# Refining a minibinder against a Burkholderiaceae thioesterase

The binder covers the N-terminal stretch of a thioesterase family protein from Burkholderiaceae, along with part of the neighboring strands. This surface offers exposed backbone, hydrophobic side chains and a mixture of charges. The 79-residue minibinder lays its second strand alongside it, supported by a helix and its other strands.

Target sequence: MSYEILHRENRPTRRLVVQSDWIDLYGHMNAARHVEVFDRVGYELLANYGVGESYTREEKNGIFTVELNTRYLAELVRGDELELTIRLIAVDEKRLLCLFELRRVRDGRISATMEQLSLNVSLVTRKATPFPEGLQRSLAAAVAADAPLLEGYSPALSLKKTKRPEAKD

Starting binder: SRMVIQQYHVLVRVRVRDGENLFAANFTIRLSAERPEDDREPFPPEQVEKIRRDVMELLEKELPGASLEITFFKIEPAN

A model of the two together, with the target as the first chain:
């Protein structure tokens, strides 16, 4: 027998177990609880990209959620072991779009996903502000590195602005 | 039966701890195996265990010094 690695992809990850208090009356993980877990644990994954707790403390900026798109693809029950991962979809001067995946370990299936569009906000001025230059470069590099992993994926959310009416020439 | 080379994809996900770095790594691995030309059965359990050990050794070489845990493992025909 011989073996050849054809493809490799890496993602930051967090391990979770479905808790009893996450379960609804039907014995499955509650939809709102999925969003809470994605948001809370996903924030820890964002620290790998320099936008976590130390960023907020040092730069006085917050990463504020603007839009979410959550998809529920497989049921989760108490005691299910999960793996949460992140990919960066897009970044501009002050916004970040990422994809979180919640994978059920027992069969490797993606049980849920969440797209999160976030805005960089100054906690001093309380207004949207550009990412620091160095951070913006590293985020853009991470988006480029993740792009092959997103091949064939069509995001529901976008950083494109709604087209405004303009004077006809 | 005549022996031929058959091709498979081994889909593997590992949780990786490399110092302070914790990540999931997904691999697609080509497995080339000599099998009877007319054999269409899944690998027997003992061969699956051998393939799993061989893959772990391969991944340990690819990620030297890291702690690896397989969290998903599947063998499927390549075509």
């Amino acid at each position: 027998m011989s073996y050849e690695i054809l493809h490799r992809e890496n993602r930051p990850t967090r391990r979770l177990v479905v808790q009893s208090d996450w379960i609804d009356l039907y014995g499955h993980m509650n939809a709102a609880r999925h969003v809470e877990v994605f948001d809370r644990v996903g924030y820890e994954l964002l620290a790998n990209y320099g936008v976590g707790e130390s960023y907020t403390r040092e730069e006085k900026n917050g990463i504020f959620t603007v839009e979410l798109n959550t998809r529920y693809l497989a049921e989760l029950v108490r005691g299910d072991e999960l793996e949460l991962t992140i990919r960066l979809i897009a970044v501009d001067e002050k916004r970040l779009l990422c994809l979180f995946e919640l994978r059920r370990v027992r069969d490797g299936r993606i049980s849920a996903t969440m797209e999160q569009l976030s805005l960089n906000v100054s906690l001093v001025t309380r207004k949207a502000t550009p990412f620091p230059e160095g951070l913006q470069r590293s985020l853009a590099a991470a988006v480029a590195a993740d792009a092959p992993l997103l091949e064939g994926y069509s995001p529901a959310l976008s950083l494109k602005k709604t087209k405004r009416p303009e004077a006809k020439d | 039966s005549r022996m031929v080379i058959q091709q498979y994809h081994v889909l593997v996900r590992v949780r990786v701890r490399d110092g302070e770095n914790l990540f999931a790594a997904n691999f697609t691995i080509r497995l080339s195996a000599e099998r009877p030309e007319d054999d269409r059965e899944p690998f027997p359990p003992e061969q699956v265990e051998k393939i799993r050990r061989d893959v772990m050794e391969l991944l340990e070489k690819e990620l030297p010094g890291a702690s690896l845990e397989i969290t998903f493992f599947k063998i499927e025909p390549a075509n």

All structures here are computed, and the effects on binding are predictions that no experiment has checked. Each mutant is made from the best design so far and compared with it. Replacements always refer to the binder.

## 1. p.Arg15Phe, p.Leu22Gln and p.Phe23Tyr

This mutant gives a predicted gain, and all its replacements are carried forward. Binder Arg15, on the first strand, sits close to the target's own Arg15. Phenylalanine removes that like-charge pairing and rests against target Thr13 and Arg15.

On the binder's second strand, Gln22 only grazes the target where leucine leaned on target Thr13. Binder Tyr23 keeps the contact with target Asn10 and adds a hydrogen bond to target Arg8, while binder Ala24 gains a backbone hydrogen bond to target Thr13. Relief of repulsion may help, but no single replacement can be credited.

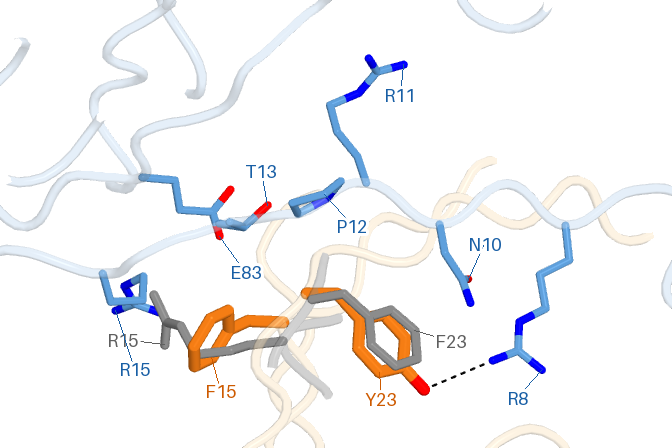
Replacements p.Arg15Phe and p.Phe23Tyr near target Arg8, Asn10, Thr13 and Arg15, with old side chains gray, new ones orange and target residues blue. Each close-up shows one of several predicted models, with close polar atoms joined by dashes; the description keeps to bonds found in a majority of the models.

## 2. p.Asn26Ser

This replacement is predicted to weaken binding and is dropped. Binder position 26, midway along the second strand, pairs with the backbone of target Glu9 as either asparagine or serine. The modeled contacts leave the loss unexplained.

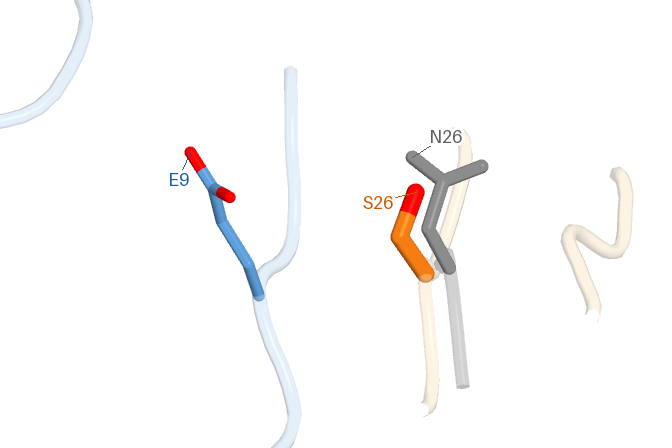
Replacement p.Asn26Ser beside target Glu9.

## 3. p.Glu69Met

Predicted affinity falls, so glutamate stays. Binder Glu69, on the third strand, forms a salt bridge with target Arg15. Methionine touches that arginine but cannot balance its charge, which probably accounts for the loss. The backbone hydrogen bond from binder Ala24 to target Thr13 also disappears.

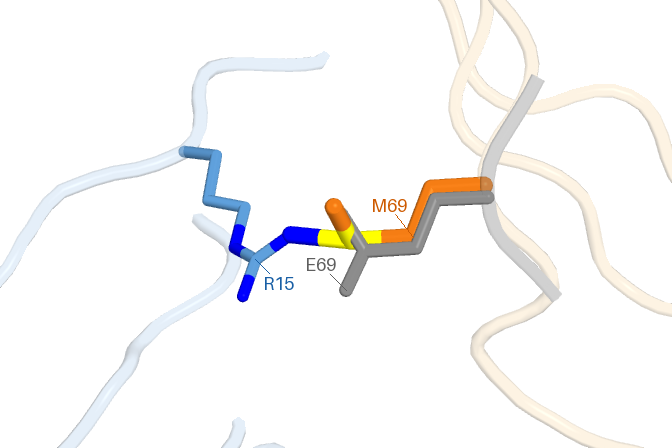
Replacement p.Glu69Met beside target Arg15.

## 4. p.Arg13Asp, p.Ala24Leu and p.Asp54Glu

The mutant underperforms in silico and is set aside. Binder Arg13, on the first strand, forms a salt bridge with target Glu83, whereas aspartate finds no lasting partner. Binder Leu24 still pairs with the backbone of target Arg11 but loses the bond to target Thr13. On the binder's helix, Glu54 preserves aspartate's hydrogen bond to target Tyr3.

Target Arg15 also loses its contacts with binder Phe15 and Glu69. The damage seems to center on this end of the interface, though its source is not isolated.

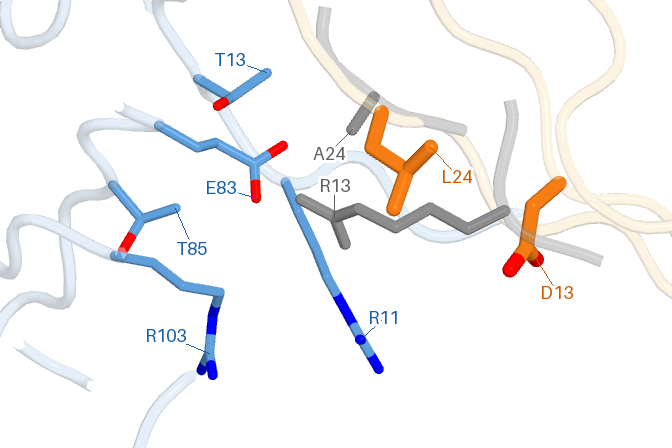
Replacements p.Ala24Leu and p.Arg13Asp near target Arg11, Thr13, Glu83 and Arg103.

## 5. p.Phe27Leu

Leucine is predicted to be beneficial and joins the best design so far. Both side chains reach from the binder's second strand to target Ile5 and Arg8, so a smaller, more flexible hydrophobic group may simply fit better. Binder Arg13 gains contact with target Arg103. The improvement comes even though target Arg8 loses its hydrogen bond from binder Tyr23 and its contact with binder Leu63.

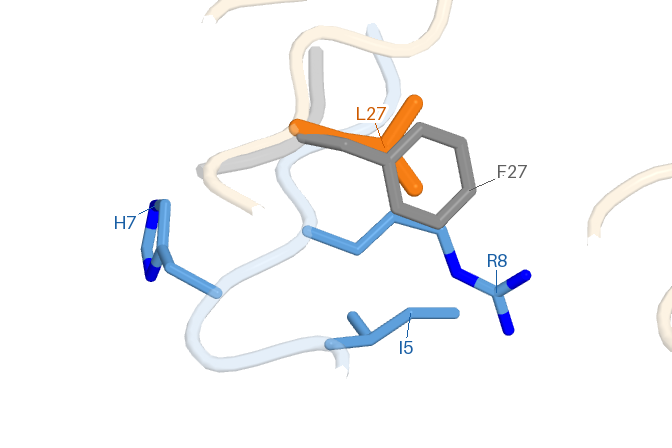
Replacement p.Phe27Leu among target Ile5, His7 and Arg8.

## 6. p.Tyr23Asn, p.Ile29Asp and p.Leu58Val

The result is a large predicted loss, and the mutant is discarded. Its position on the target is too uncertain to describe new contacts. Beforehand, binder Tyr23 rests on target Asn10, binder Ile29 on target Tyr3 and Ile5, and the binder's helical Leu58 on target Ile5. Putting a charge into that hydrophobic cluster is a plausible cause, but shortening the other side chains could also contribute.

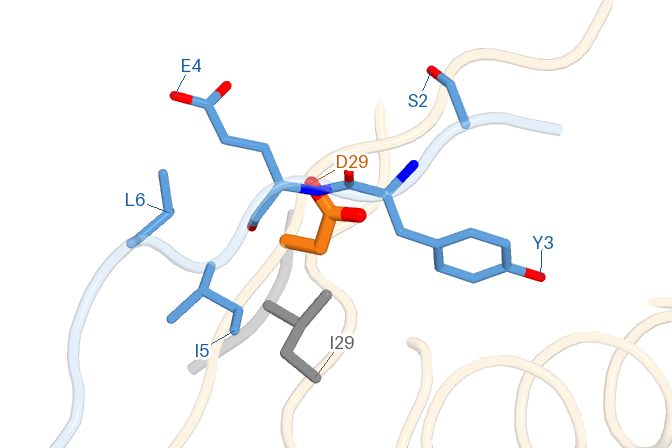
Replacement p.Ile29Asp near target Tyr3 and Ile5, with the mutant superimposed on the earlier design's pose.

## 7. p.Asn26Ala

Alanine is predicted to be deleterious and is not kept. In the best design so far, binder Asn26 now hydrogen-bonds to target Glu9 through its side chain as well as its backbone. Alanine retains only the backbone pairing. Together with the serine result, this suggests that asparagine's longer polar side chain suits the position.

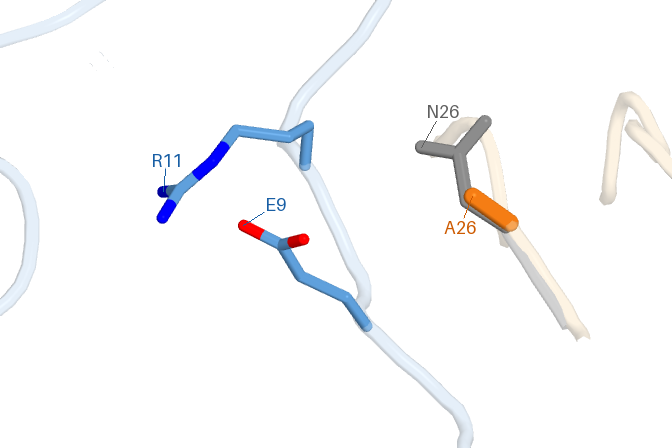
Replacement p.Asn26Ala near target Glu9 and Arg11.

## 8. p.Ala24Phe

Predicted affinity falls sharply, and alanine remains. Phenylalanine keeps the backbone pairing with target Arg11, touches target Thr13 and reaches target Glu83. However, the backbone hydrogen bond to target Thr13 is lost, as it is with leucine here, and so is the side-chain bond from binder Asn26 to target Glu9. A bulky group probably disturbs the close fit of the strands.

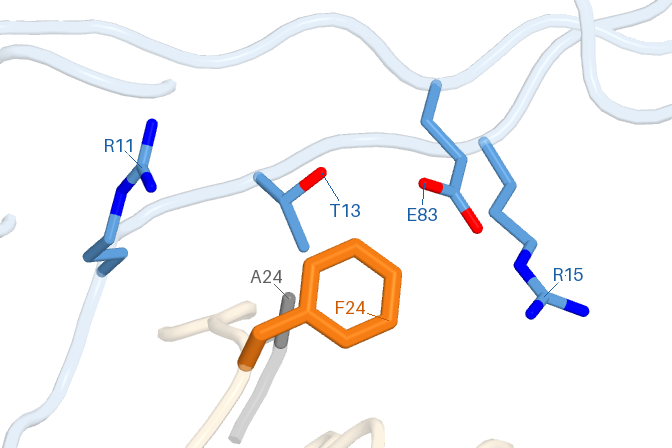
Replacement p.Ala24Phe among target Arg11, Thr13, Arg15 and Glu83.

## 9. p.Gln22Glu

The replacement is predicted to be neutral, and glutamine is retained. In the best design so far, binder Gln22 pairs with the backbone of target Thr13 and lies against target Arg14. Glutamate trades these contacts for a salt bridge with that arginine, and the exchange appears to be about even.

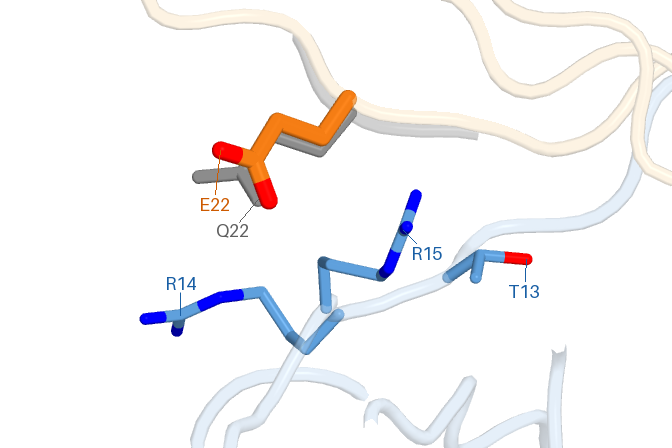
Replacement p.Gln22Glu near target Thr13, Arg14 and Arg15.

## 10. p.Arg13Lys, p.Leu27Gly and p.Thr71Ile

This combination is predicted to weaken binding greatly and goes no further. Binder Lys13 preserves the salt bridge with target Glu83 but loses contact with target Arg103. Glycine at binder position 27 gives up leucine's fit against target Ile5 and Arg8, and Ile71, on the binder's third strand, loses threonine's contact with target Val105.

New contacts elsewhere, including a hydrogen bond from binder Gln22 to target Asn48, do not compensate. An empty space at position 27 and glycine's poor strand propensity are likely factors, though neither is tested alone.

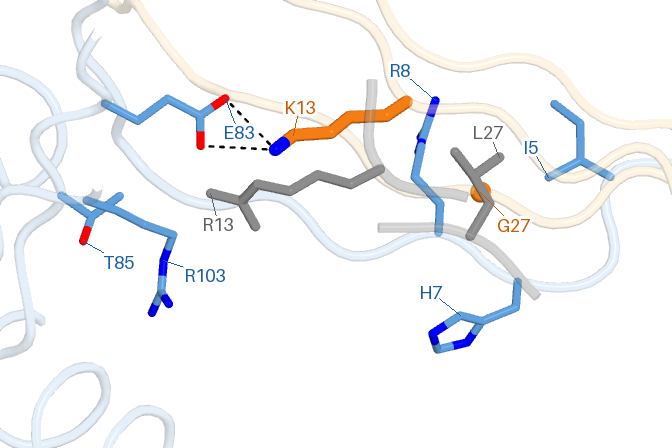
Replacements p.Arg13Lys and p.Leu27Gly with target Ile5, Arg8, Glu83 and Arg103.

## 11. p.Leu27Tyr

Tyrosine brings a large predicted loss, so leucine stays. The ring still meets target Ile5 and Arg8, but binder Gln22 loses its backbone pairing with target Thr13. Since phenylalanine also fares worse than leucine in the models, an aromatic ring may fit poorly here, and the hydroxyl may be an added burden.

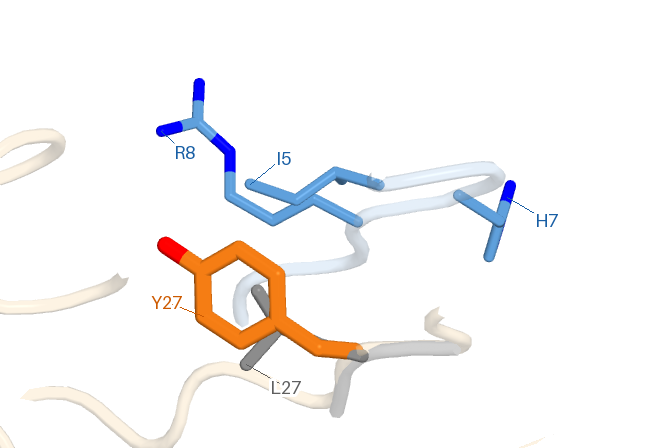
Replacement p.Leu27Tyr among target Ile5, His7 and Arg8.

## 12. p.Ala24Thr, p.Thr28Ile and p.Gln47Glu

The mutant outperforms in silico and becomes the best design so far. Binder Thr24 keeps alanine's backbone bonds to target Arg11 and Thr13 and adds a side-chain hydrogen bond to the latter. Binder Ile28 maintains backbone pairing with target Leu6 and His7 and now also leans on that histidine. In the binder's helix, Gln47 only brushes target Met1, and glutamate makes no persistent contact.

Threonine and isoleucine both favor strands, so either may help, but their effects are not separated. The gain comes despite the loss of the salt bridge between binder Arg13 and target Glu83.

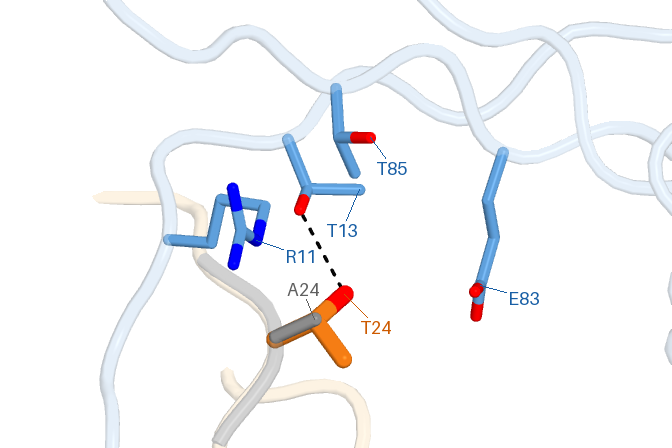
Replacement p.Ala24Thr near target Arg11, Thr13, Glu83 and Thr85.

## 13. p.Arg13Met, p.Asp54Leu and p.Leu63Val

Predicted affinity falls steeply, and none of these replacements is kept. Binder Met13 still touches target Arg103, now without a like charge. Binder Leu54 stays against target Tyr3 but cannot make aspartate's hydrogen bond, and Val63, in a binder loop, loses leucine's faint contact with target Arg8.

Although some contacts appear elsewhere, binder Leu27 and Ile29 both disengage from target Ile5, and binder Ile51 from target Met1. This suggests a loosened hydrophobic cluster, without showing which replacement is responsible.

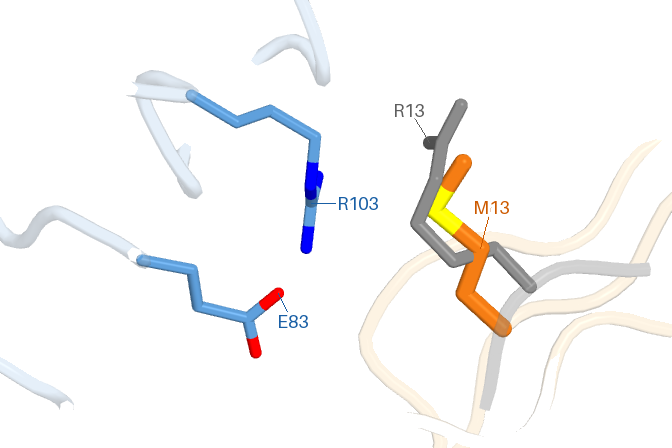
Replacement p.Arg13Met near target Glu83 and Arg103.

## 14. p.Arg13Gly, p.Ala25Tyr and p.Ile29Arg

These replacements are predicted to be strongly deleterious and are dropped. No reliable model of the complex emerges. Glycine removes the side chain that meets target Arg103, tyrosine adds bulk where alanine skims target Arg8, Glu9 and Asn10, and arginine puts a charge where isoleucine meets target Tyr3 and Ile5. Both mutants with a charge at binder position 29 thus fare badly, though each carries other changes.

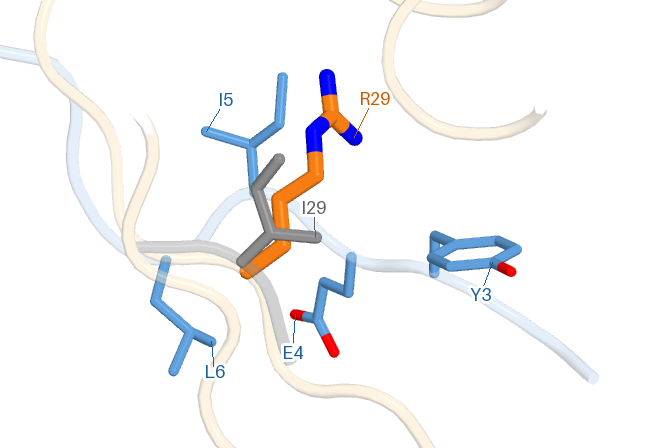
Replacement p.Ile29Arg near target Tyr3 and Ile5, with the mutant superimposed on the earlier design's pose.

## 15. p.Phe15His

Histidine causes a large predicted loss and is not adopted. It keeps phenylalanine's contact with target Arg15 but not with target Thr13, and binder Thr24 loses its backbone bond to that threonine. The smaller, more polar ring probably covers this patch less well.

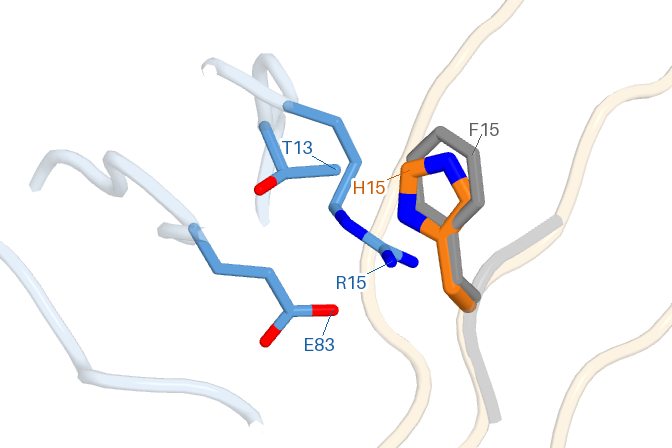
Replacement p.Phe15His near target Thr13, Arg15 and Glu83.

The best design overall is mutant 12, which is predicted to bind far better than the starting design and has a confidently modeled interface. It carries p.Arg15Phe, p.Leu22Gln, p.Phe23Tyr, p.Ala24Thr, p.Phe27Leu, p.Thr28Ile and p.Gln47Glu.

Final binder: SRMVIQQYHVLVRVFVRDGENQYTANLIIRLSAERPEDDREPFPPEEVEKIRRDVMELLEKELPGASLEITFFKIEPAN

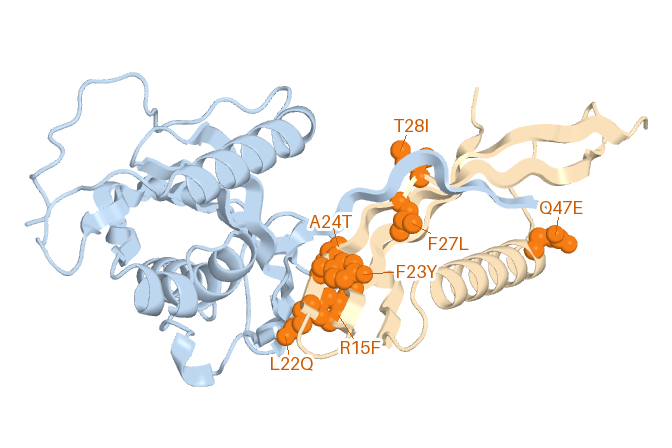
The final complex, with the target pale blue, the binder pale orange and side chains that differ from the start shown as orange spheres.

## What this target wants from a binder

The predictions favor a strand, binder positions 22 to 32, that pairs with the target's backbone between Ser2 and Thr13. Along it, they favor a small residue such as threonine at 24, asparagine at 26 and leucine at 27. Binder Leu27, Ile29, Leu31 and the helix cover target Met1, Tyr3 and Ile5, with binder Asp54 hydrogen-bonding to the tyrosine.

Near target Arg15, the models prefer phenylalanine at binder position 15 and glutamate at 69. Salt bridges from binder Arg30 to target Glu4 and from binder Glu62 to target Arg8 are also present, though their value is not probed.

The predictions argue against bulk at binder position 24, aromatic rings at 27, shorter side chains at 26 and histidine at 15. Glycine at 27 and charges at 29 also look unfavorable, on the weaker evidence of combined replacements.